Side-chain changes in a minibinder against SecB

The target is preprotein translocase subunit SecB from Eubacteriales.

Target sequence: MNINEIVKFPNQLIHVETTHVKSEKSGKLKHNEFNIEAHVEGEILDKNNGKSIITIKVSNDEYYIEITKAGEFKFEQQIEDEKEAKLFLEVQGVRILWSYVREDIYSISAKMLPHPIMIPTIDVLQTIKKAQ

Starting binder sequence: EEIEVDITIIELRRLSEGYYVIIEVTSMTITRNEDGSLTLRMRLKQKEFEATEEEFEEIVEELKKASPNTVVYVV

This is the structural model for those sequences.
């Protein structure tokens, strides 16, 4: 799916909430290597509203940080193609919520690790395009 | 369905004058799960470093030349 198909859903982010936070450290940070696992889903709430949910886990052998963010989006037009709208919400979830999660990861890691973790800015559209 | 993305992504970010971070995504996979959701998995390295503006620009140019599959972002 390319970006032109995705942007046909004009919308506003009307609500962001954090529904899960869990973190633990079991040792000293010896390595600058870590893994990110992100789970993204889109949910149609009604004809004009949708929800993007991202759960991210940042971890290595010595720590993990796990966060779930949900963003509610109001569409300017009624949703007619639910399949395309759901795919849009997945992309929008990564595109919009990633920055919120990055801030949370930075804030939490700054409190628990010797150096904060800065997850990268992602070109989500290019990444998803290559997966399709 | 799982797809391995054959791209190395390098992000260089200015934290303050003369202080930078480099973030390298060394592998990435995307999975379309059976329930229709997506899973993105990445392996990363992060390192902070101090450099002059000239040294930083040289590092950016060297990284852009490293391989055809490397994408460099400067933020």
């Amino acid at each position: 799916m390319n970006i032109n198909e995705i942007v046909k859903f004009p919308n506003q982010l009307i609500h962001v909430e954090t529904t899960h936070v869990k973190s633990e450290k079991s040792g000293k940070l010896k390595h600058n290597e870590f893994n990110i696992e992100a789970h993204v889903e889109g949910e149609i709430l009604d004809k004009n509203n949708g929800k993007s949910i991202i759960t991210i886990k940042v971890s290595n052998d010595e720590y993990y940080i796990e966060i779930t963010k949900a963003g509610e989006f109001k569409f300017e037009q009624q949703i007619e193609d639910e399949k395309e709208a759901k795919l849009f919400l997945e992309v929008q979830g990564v595109r919009i919520l990633w920055s919120y999660v990055r801030e949370d990861i930075y804030s939490i890691s700054a409190k628990m690790l010797p150096h904060p973790i800065m997850i990268p800015t992602i070109d989500v559209l290019q990444t998803i395009k290559k997966a399709q | 369905e799982e797809i391995e993305v054959d791209i190395t992504i390098i992000e260089l970010r200015r934290l303050s004058e003369g202080y930078y971070v480099i973030i390298e995504v060394t592998s990435m996979t995307i999975t379309r799960n059976e329930d229709g959701s997506l899973t993105l998995r990445m392996r990363l390295k992060q390192k902070e470093f101090e450099a002059t503006e000239e040294e930083f620009e040289e590092i950016v140019e060297e990284l852009k030349k490293a391989s055809p599959n490397t994408v460099v972002y400067v933020v």

All structures and binding effects described here come from computation, not from measurement.

(1) Next to the starting design, the I3V/E11S/I23F variant is predicted to bind far worse. In the binder's second strand, Glu11 hydrogen-bonds to the backbone of target Thr121, a bond the shorter serine does not make. On the neighboring strand, Phe23 keeps target Met118 but loses Pro120, while Val3 only grazes target Ala131. The losses probably add up, and the starting design remains the running best.

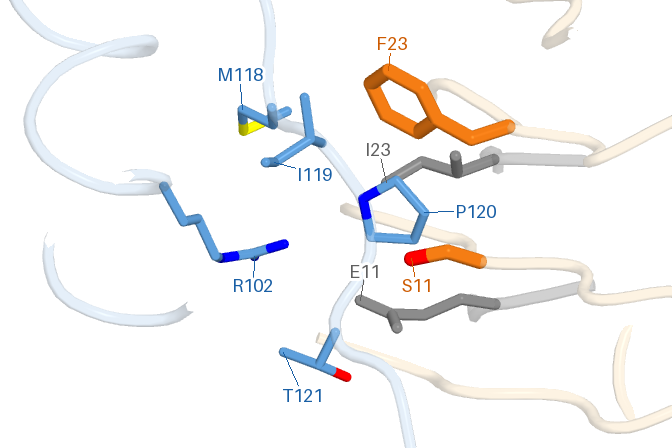
Binder changes I23F and E11S near target Met118, Pro120 and Thr121, with old side chains gray, new ones orange and target residues blue. Only one of the repeated predictions is pictured each time, with dashes for its possible hydrogen bonds; the discussion ignores those that don't recur across predictions.

(2) The binder is modified through I23K, L40P and K45R, and its predicted affinity falls sharply. No reliable complex emerges, so any explanation is an inference. Binder Leu40 lies in the fifth strand, which pairs with a target strand, and proline lacks the backbone NH that such pairing uses. Lys23 also puts charge where isoleucine meets the target's nonpolar Met118 and Pro120.

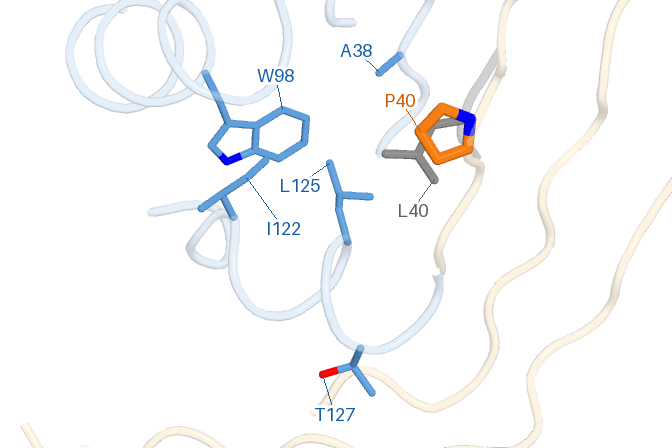
Binder change L40P with target Ala38 and Trp98.

(3) There is reason to expect that E11Q, I23Y and L40F make binding weaker. Binder Gln11 loses the hydrogen bond to target Thr121, and Tyr23, like phenylalanine before it, loses target Pro120. Phe40 preserves the strand pairing but trades target Trp98 for Val40. Aromatic rings may fit these two aliphatic sites poorly.

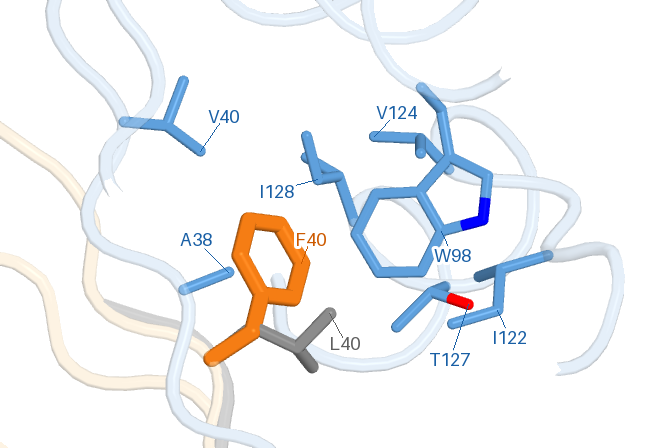
Binder change L40F with target Ala38, Val40 and Trp98.

(4) Once I3V and M42I are in the sequence, predicted affinity is lower. From the pairing strand, the binder's flexible Met42 reaches target Ile36, Trp98 and Ile122, whereas the shorter, branched isoleucine reaches only Ile36. Val3 again draws back from target Ala131, so both changes remove nonpolar contact.

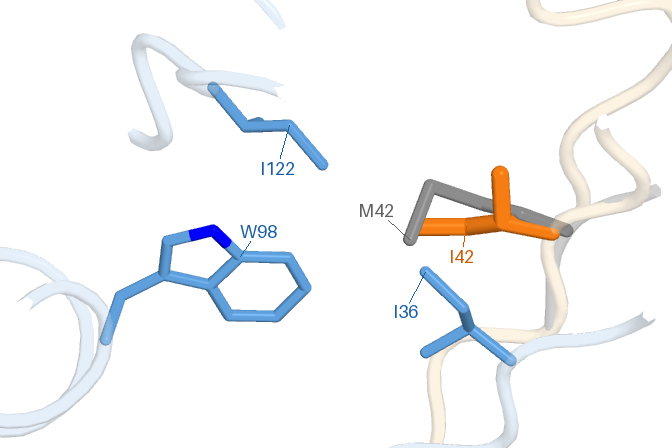
Binder change M42I with target Ile36, Trp98 and Ile122.

(5) Next to the running best, the I7L/L44A variant is predicted to bind better. Leu7, in a binder loop, adds target Thr127 to its contact with Lys130. Ala44 gives up target Ile36 and Pro120 but stays paired with Phe34. Elsewhere, binder Glu11 gains a salt bridge to target Arg102, and binder Arg43 a hydrogen bond to target Asn35. A smaller residue at 44 may let the strands settle together, though neither change is tested alone. This variant becomes the running best.

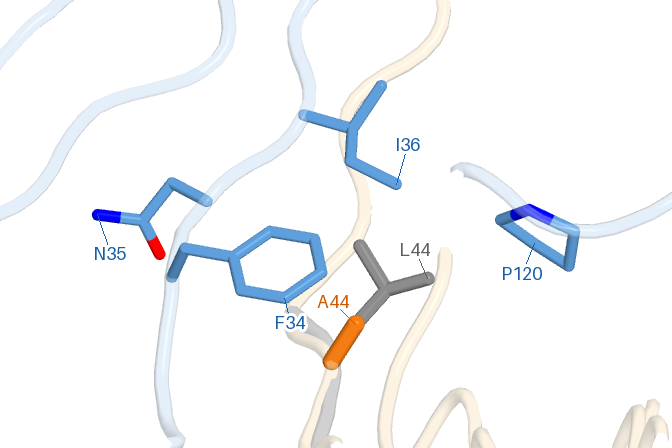
Binder change L44A with target Phe34, Ile36 and Pro120.

(6) With L40R, R41K and R43Q, the binder's predicted affinity falls. The pairing strand loses the salt bridges from Arg41 to target Glu37 and from Arg43 to target Glu33, along with the hydrogen bond to target Asn35. Lysine keeps the charge at 41 but apparently not the reach. Arg40 maintains the backbone pairing while bringing charge into largely nonpolar surroundings.

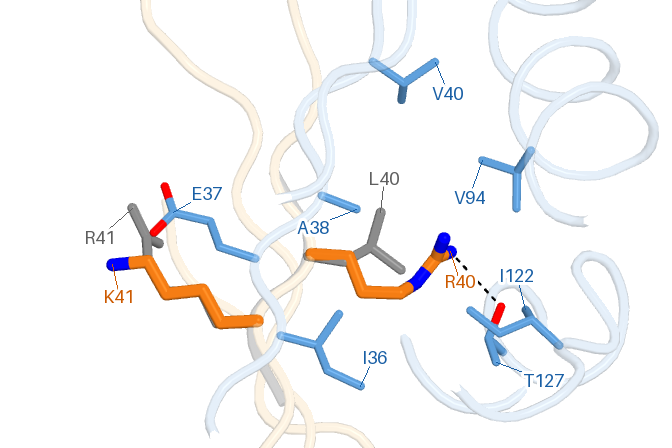
Binder changes L40R and R41K with target Ile36, Glu37 and Ala38.

(7) There is reason to expect that V5I and I23L leave binding about as strong as before. Binder Leu23 exchanges target Met118 for Phe34 and Ile119 and, unlike the aromatic replacements, keeps Pro120. Ile5, in the first strand, largely lets go of target Lys130 and Ala131. Gains and losses seem to balance, and neither change is carried forward.

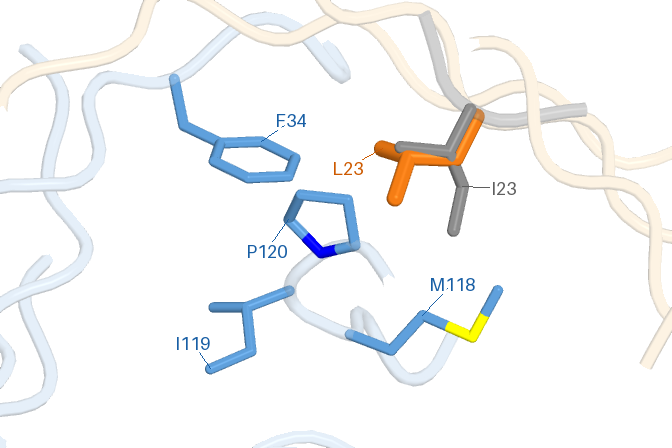
Binder change I23L with target Phe34, Met118, Ile119 and Pro120.

(8) Once E11K and K45R are in place, affinity is expected to be lower. Reversing the charge at binder position 11 replaces a salt bridge to target Arg102 with a likely repulsion and removes the hydrogen bonds to target Thr121. Arg45 adds contact with target Asn32, which apparently does not compensate.

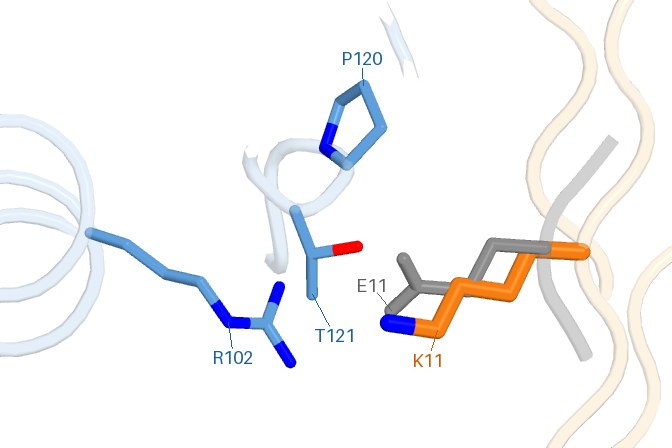
Binder change E11K with target Arg102, Pro120 and Thr121.

(9) Against the running best, the V5I/V21N/L38I variant is predicted to bind better. Binder Ile5 moves from target Lys130 and Ala131 to the nonpolar Ile128. Ile38 stays paired with target Val40 and adds contact with Glu90, while Asn21, in the third strand, mostly releases target Met118. Binder Ile9 now meets target Val124, and binder Arg13 hydrogen-bonds to the Met118 backbone. The gain may reflect this broader resettling, and all three changes enter the running best.

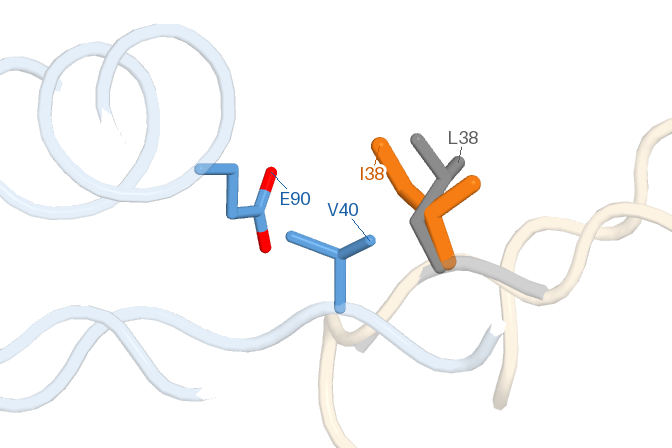
Binder change L38I with target Val40 and Glu90.

(10) The changes E11N and R41I are made, and predicted affinity falls steeply. Binder Asn11 keeps both hydrogen bonds to target Thr121, so its own contacts do not explain the drop. Ile41, however, cannot form the salt bridge to target Glu37. Binder Ile9 also loses target Val124, and binder Arg13 its bonds to the backbone of target Met118 and Ile119.

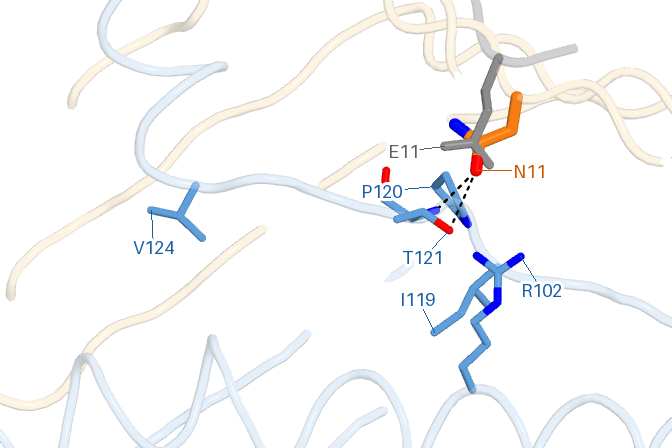
Binder change E11N with target Arg102, Pro120 and Thr121.

(11) The T70I and Y73F changes are expected to make binding neither stronger nor weaker. Both lie in the binder's sixth strand, where position 70 has no lasting target contact with either residue. Phe73 loses tyrosine's hydrogen bond to target Thr127 but still lies against Asp123, Val124 and Thr127, suggesting that the hydroxyl is dispensable here. The running best is unchanged.

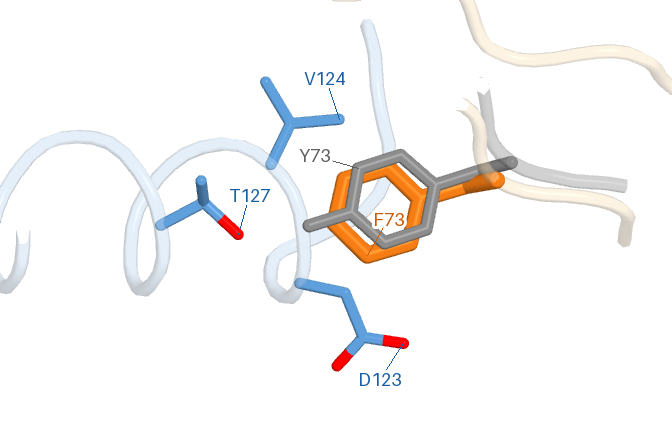
Binder change Y73F with target Asp123, Val124 and Thr127.

(12) Once I5V, I38L and A44L restore three starting residues, predicted affinity is much lower. Binder Val5 leaves target Ile128 for Lys130 and Ala131, and Leu38 makes the same contacts as isoleucine. Leu44 touches more of the target than alanine does, including Pro120, yet binder Ile9 loses target Val124 and binder Leu15 loses target Met118. Extra bulk at one site may disturb the fit elsewhere.

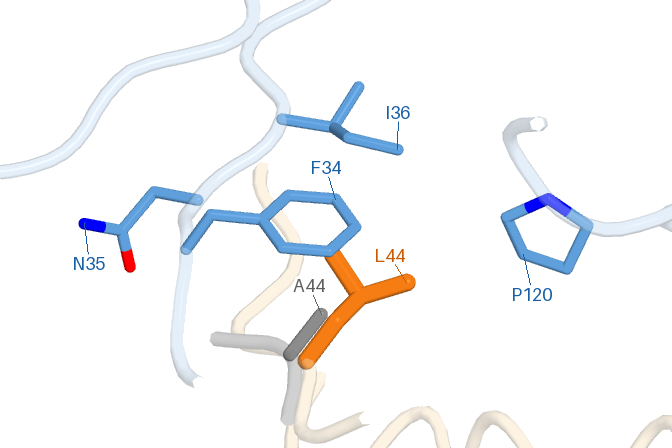
Binder change A44L with target Phe34, Asn35, Ile36 and Pro120.

(13) Beside the running best, the L15F/L40Q variant is predicted to bind far worse. Binder Phe15 touches target Met118 just as leucine does. Leu40, by now nestled against target Ala38, Leu125 and Ile128, is the likelier source of the loss, because polar glutamine retains only the backbone pairing. Binder Arg13 also loses its bonds to the target backbone.

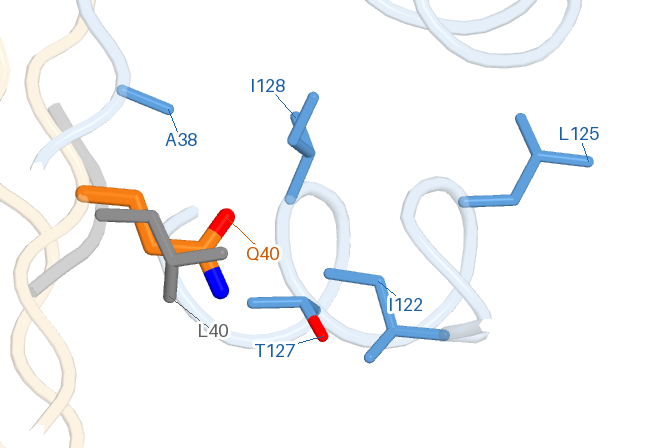
Binder change L40Q with target Ala38, Leu125 and Ile128.

(14) When the binder is modified through T39A and Y73V, its predicted affinity falls. Val73 scarcely reaches the target helix that tyrosine covers at Asp123, Val124 and Thr127, suggesting that the ring is useful. Ala39 loses contact with target Glu37, and the salt bridge from binder Arg41 to that glutamate disappears too.

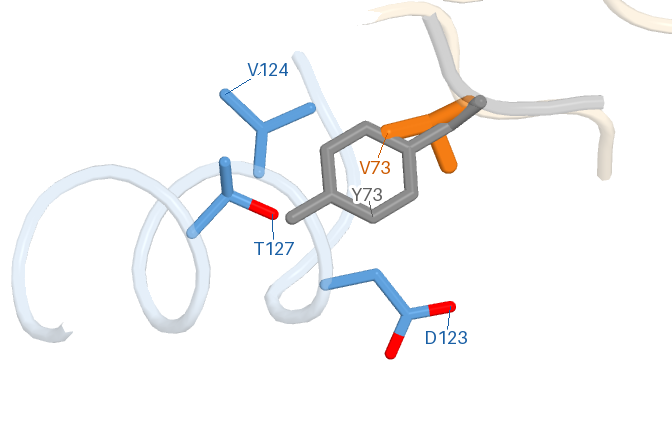
Binder change Y73V with target Asp123, Val124 and Thr127.

(15) There is reason to expect that Y19R, R41T and Y73F weaken binding. Binder position 19 stays clear of the target. Thr41 touches target Glu37 but has no charge to offer it. Phe73 now slips off the target helix, although it stays put in variant 11, so the accompanying changes, perhaps through the lost salt bridge, may shift the binder.

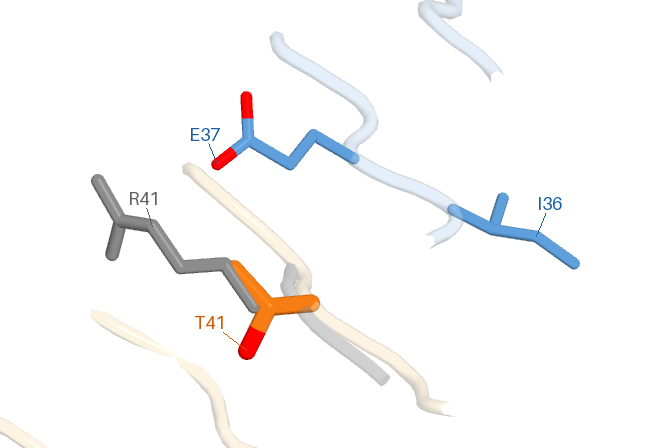
Binder change R41T with target Ile36 and Glu37.

(16) With I5L, L40K and A44R in the sequence, affinity is expected to be much lower. The complex cannot be modelled with confidence, leaving no new contacts to read. Binder Leu40 and Ala44 both face nonpolar target residues, the latter Phe34 and Ile36, and burying long, charged side chains there is probably costly.

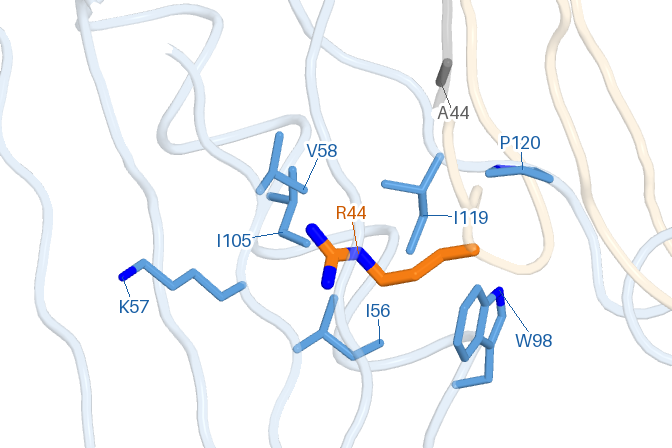
Binder change A44R, laid onto the earlier design's pose, with target Trp98, Ile119 and Pro120.

(17) Next to the running best, the E11S/I38R/R41M variant is predicted to bind far worse. Binder Arg38 gains a salt bridge to target Glu90, but Met41 forfeits the one to target Glu37. Ser11 again fails to bond with target Thr121, and the hydrogen bonds from binder Arg13 to the target backbone vanish. One new charge pair seems unable to offset these losses.

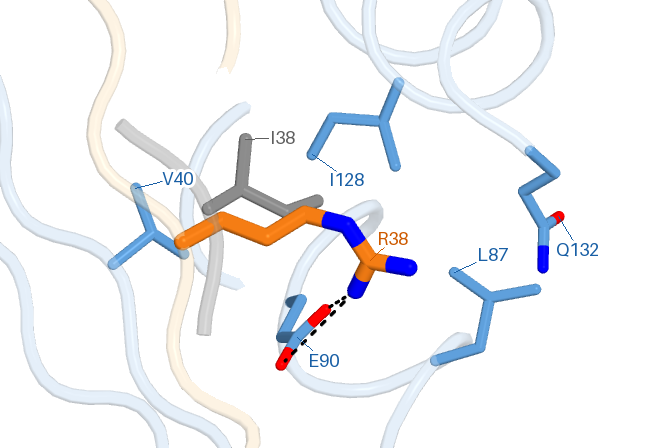
Binder change I38R with target Val40, Leu87 and Glu90.

(18) The binder receives L7E, I38N and R43I, and its predicted affinity falls. Position 7 has little target contact before or after. Asn38 replaces packing against target Glu90 with a hydrogen bond, while Ile43 loses arginine's bonds to target Glu33 and Asn35. Nearby, binder Gln46 no longer pairs with target Asn32, suggesting that this end of the strand loosens.

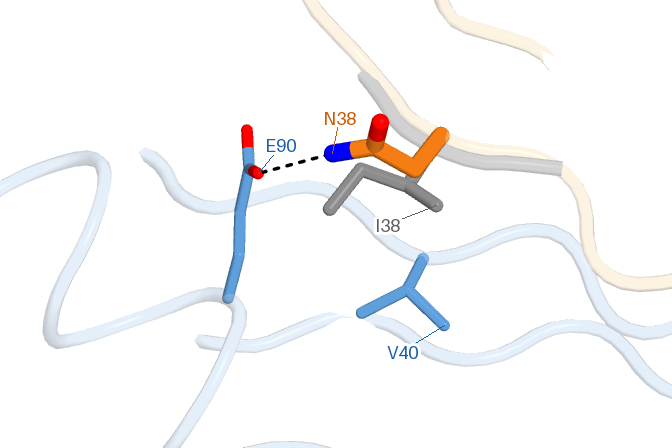
Binder change I38N with target Val40 and Glu90.

The best design overall is variant 9, which carries V5I, I7L, V21N, L38I and L44A. It has a confidently modelled interface and is predicted to bind far better than the starting design.

Final binder sequence: EEIEIDLTIIELRRLSEGYYNIIEVTSMTITRNEDGSITLRMRAKQKEFEATEEEFEEIVEELKKASPNTVVYVV

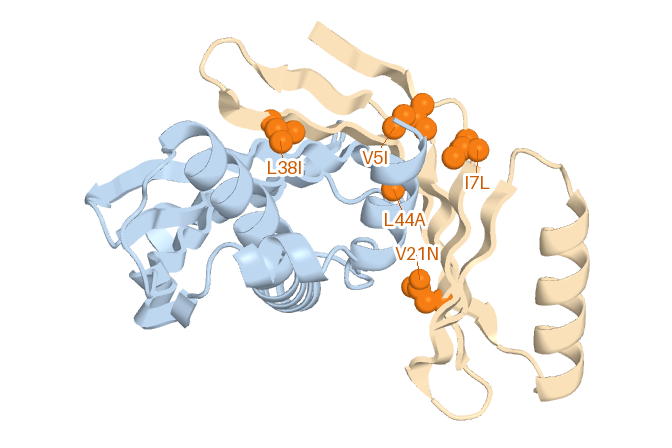
The final complex, with the target pale blue, the binder pale orange and side chains that differ from the start shown as orange spheres.

The predictions favor a binder whose residues 38 to 46 pair, backbone to backbone, with the target stretch from Val40 to Asn32. Along that binder strand they favor isoleucine at 38, leucine at 40, methionine at 42 and a small alanine at 44. Between these, arginines at 41 and 43 suit the target's acidic Glu37 and Glu33.

Beyond that strand, the models favor binder Glu11 and Arg13 for hydrogen bonds to target Thr121, Met118 and Ile119, and isoleucine or leucine at binder position 23 against target Pro120. Binder Ile5 and Ile9, with an aromatic ring at 73, cover the target helix from Asp123 to Ile128.

They disfavor proline, polar, charged or aromatic residues at binder position 40, bulk at 44, aromatics or lysine at 23, and replacement of Glu11, Arg41 or Arg43. Because every variant combines changes, these preferences are inferences, best supported where several different replacements point the same way, as at positions 11, 40 and 41.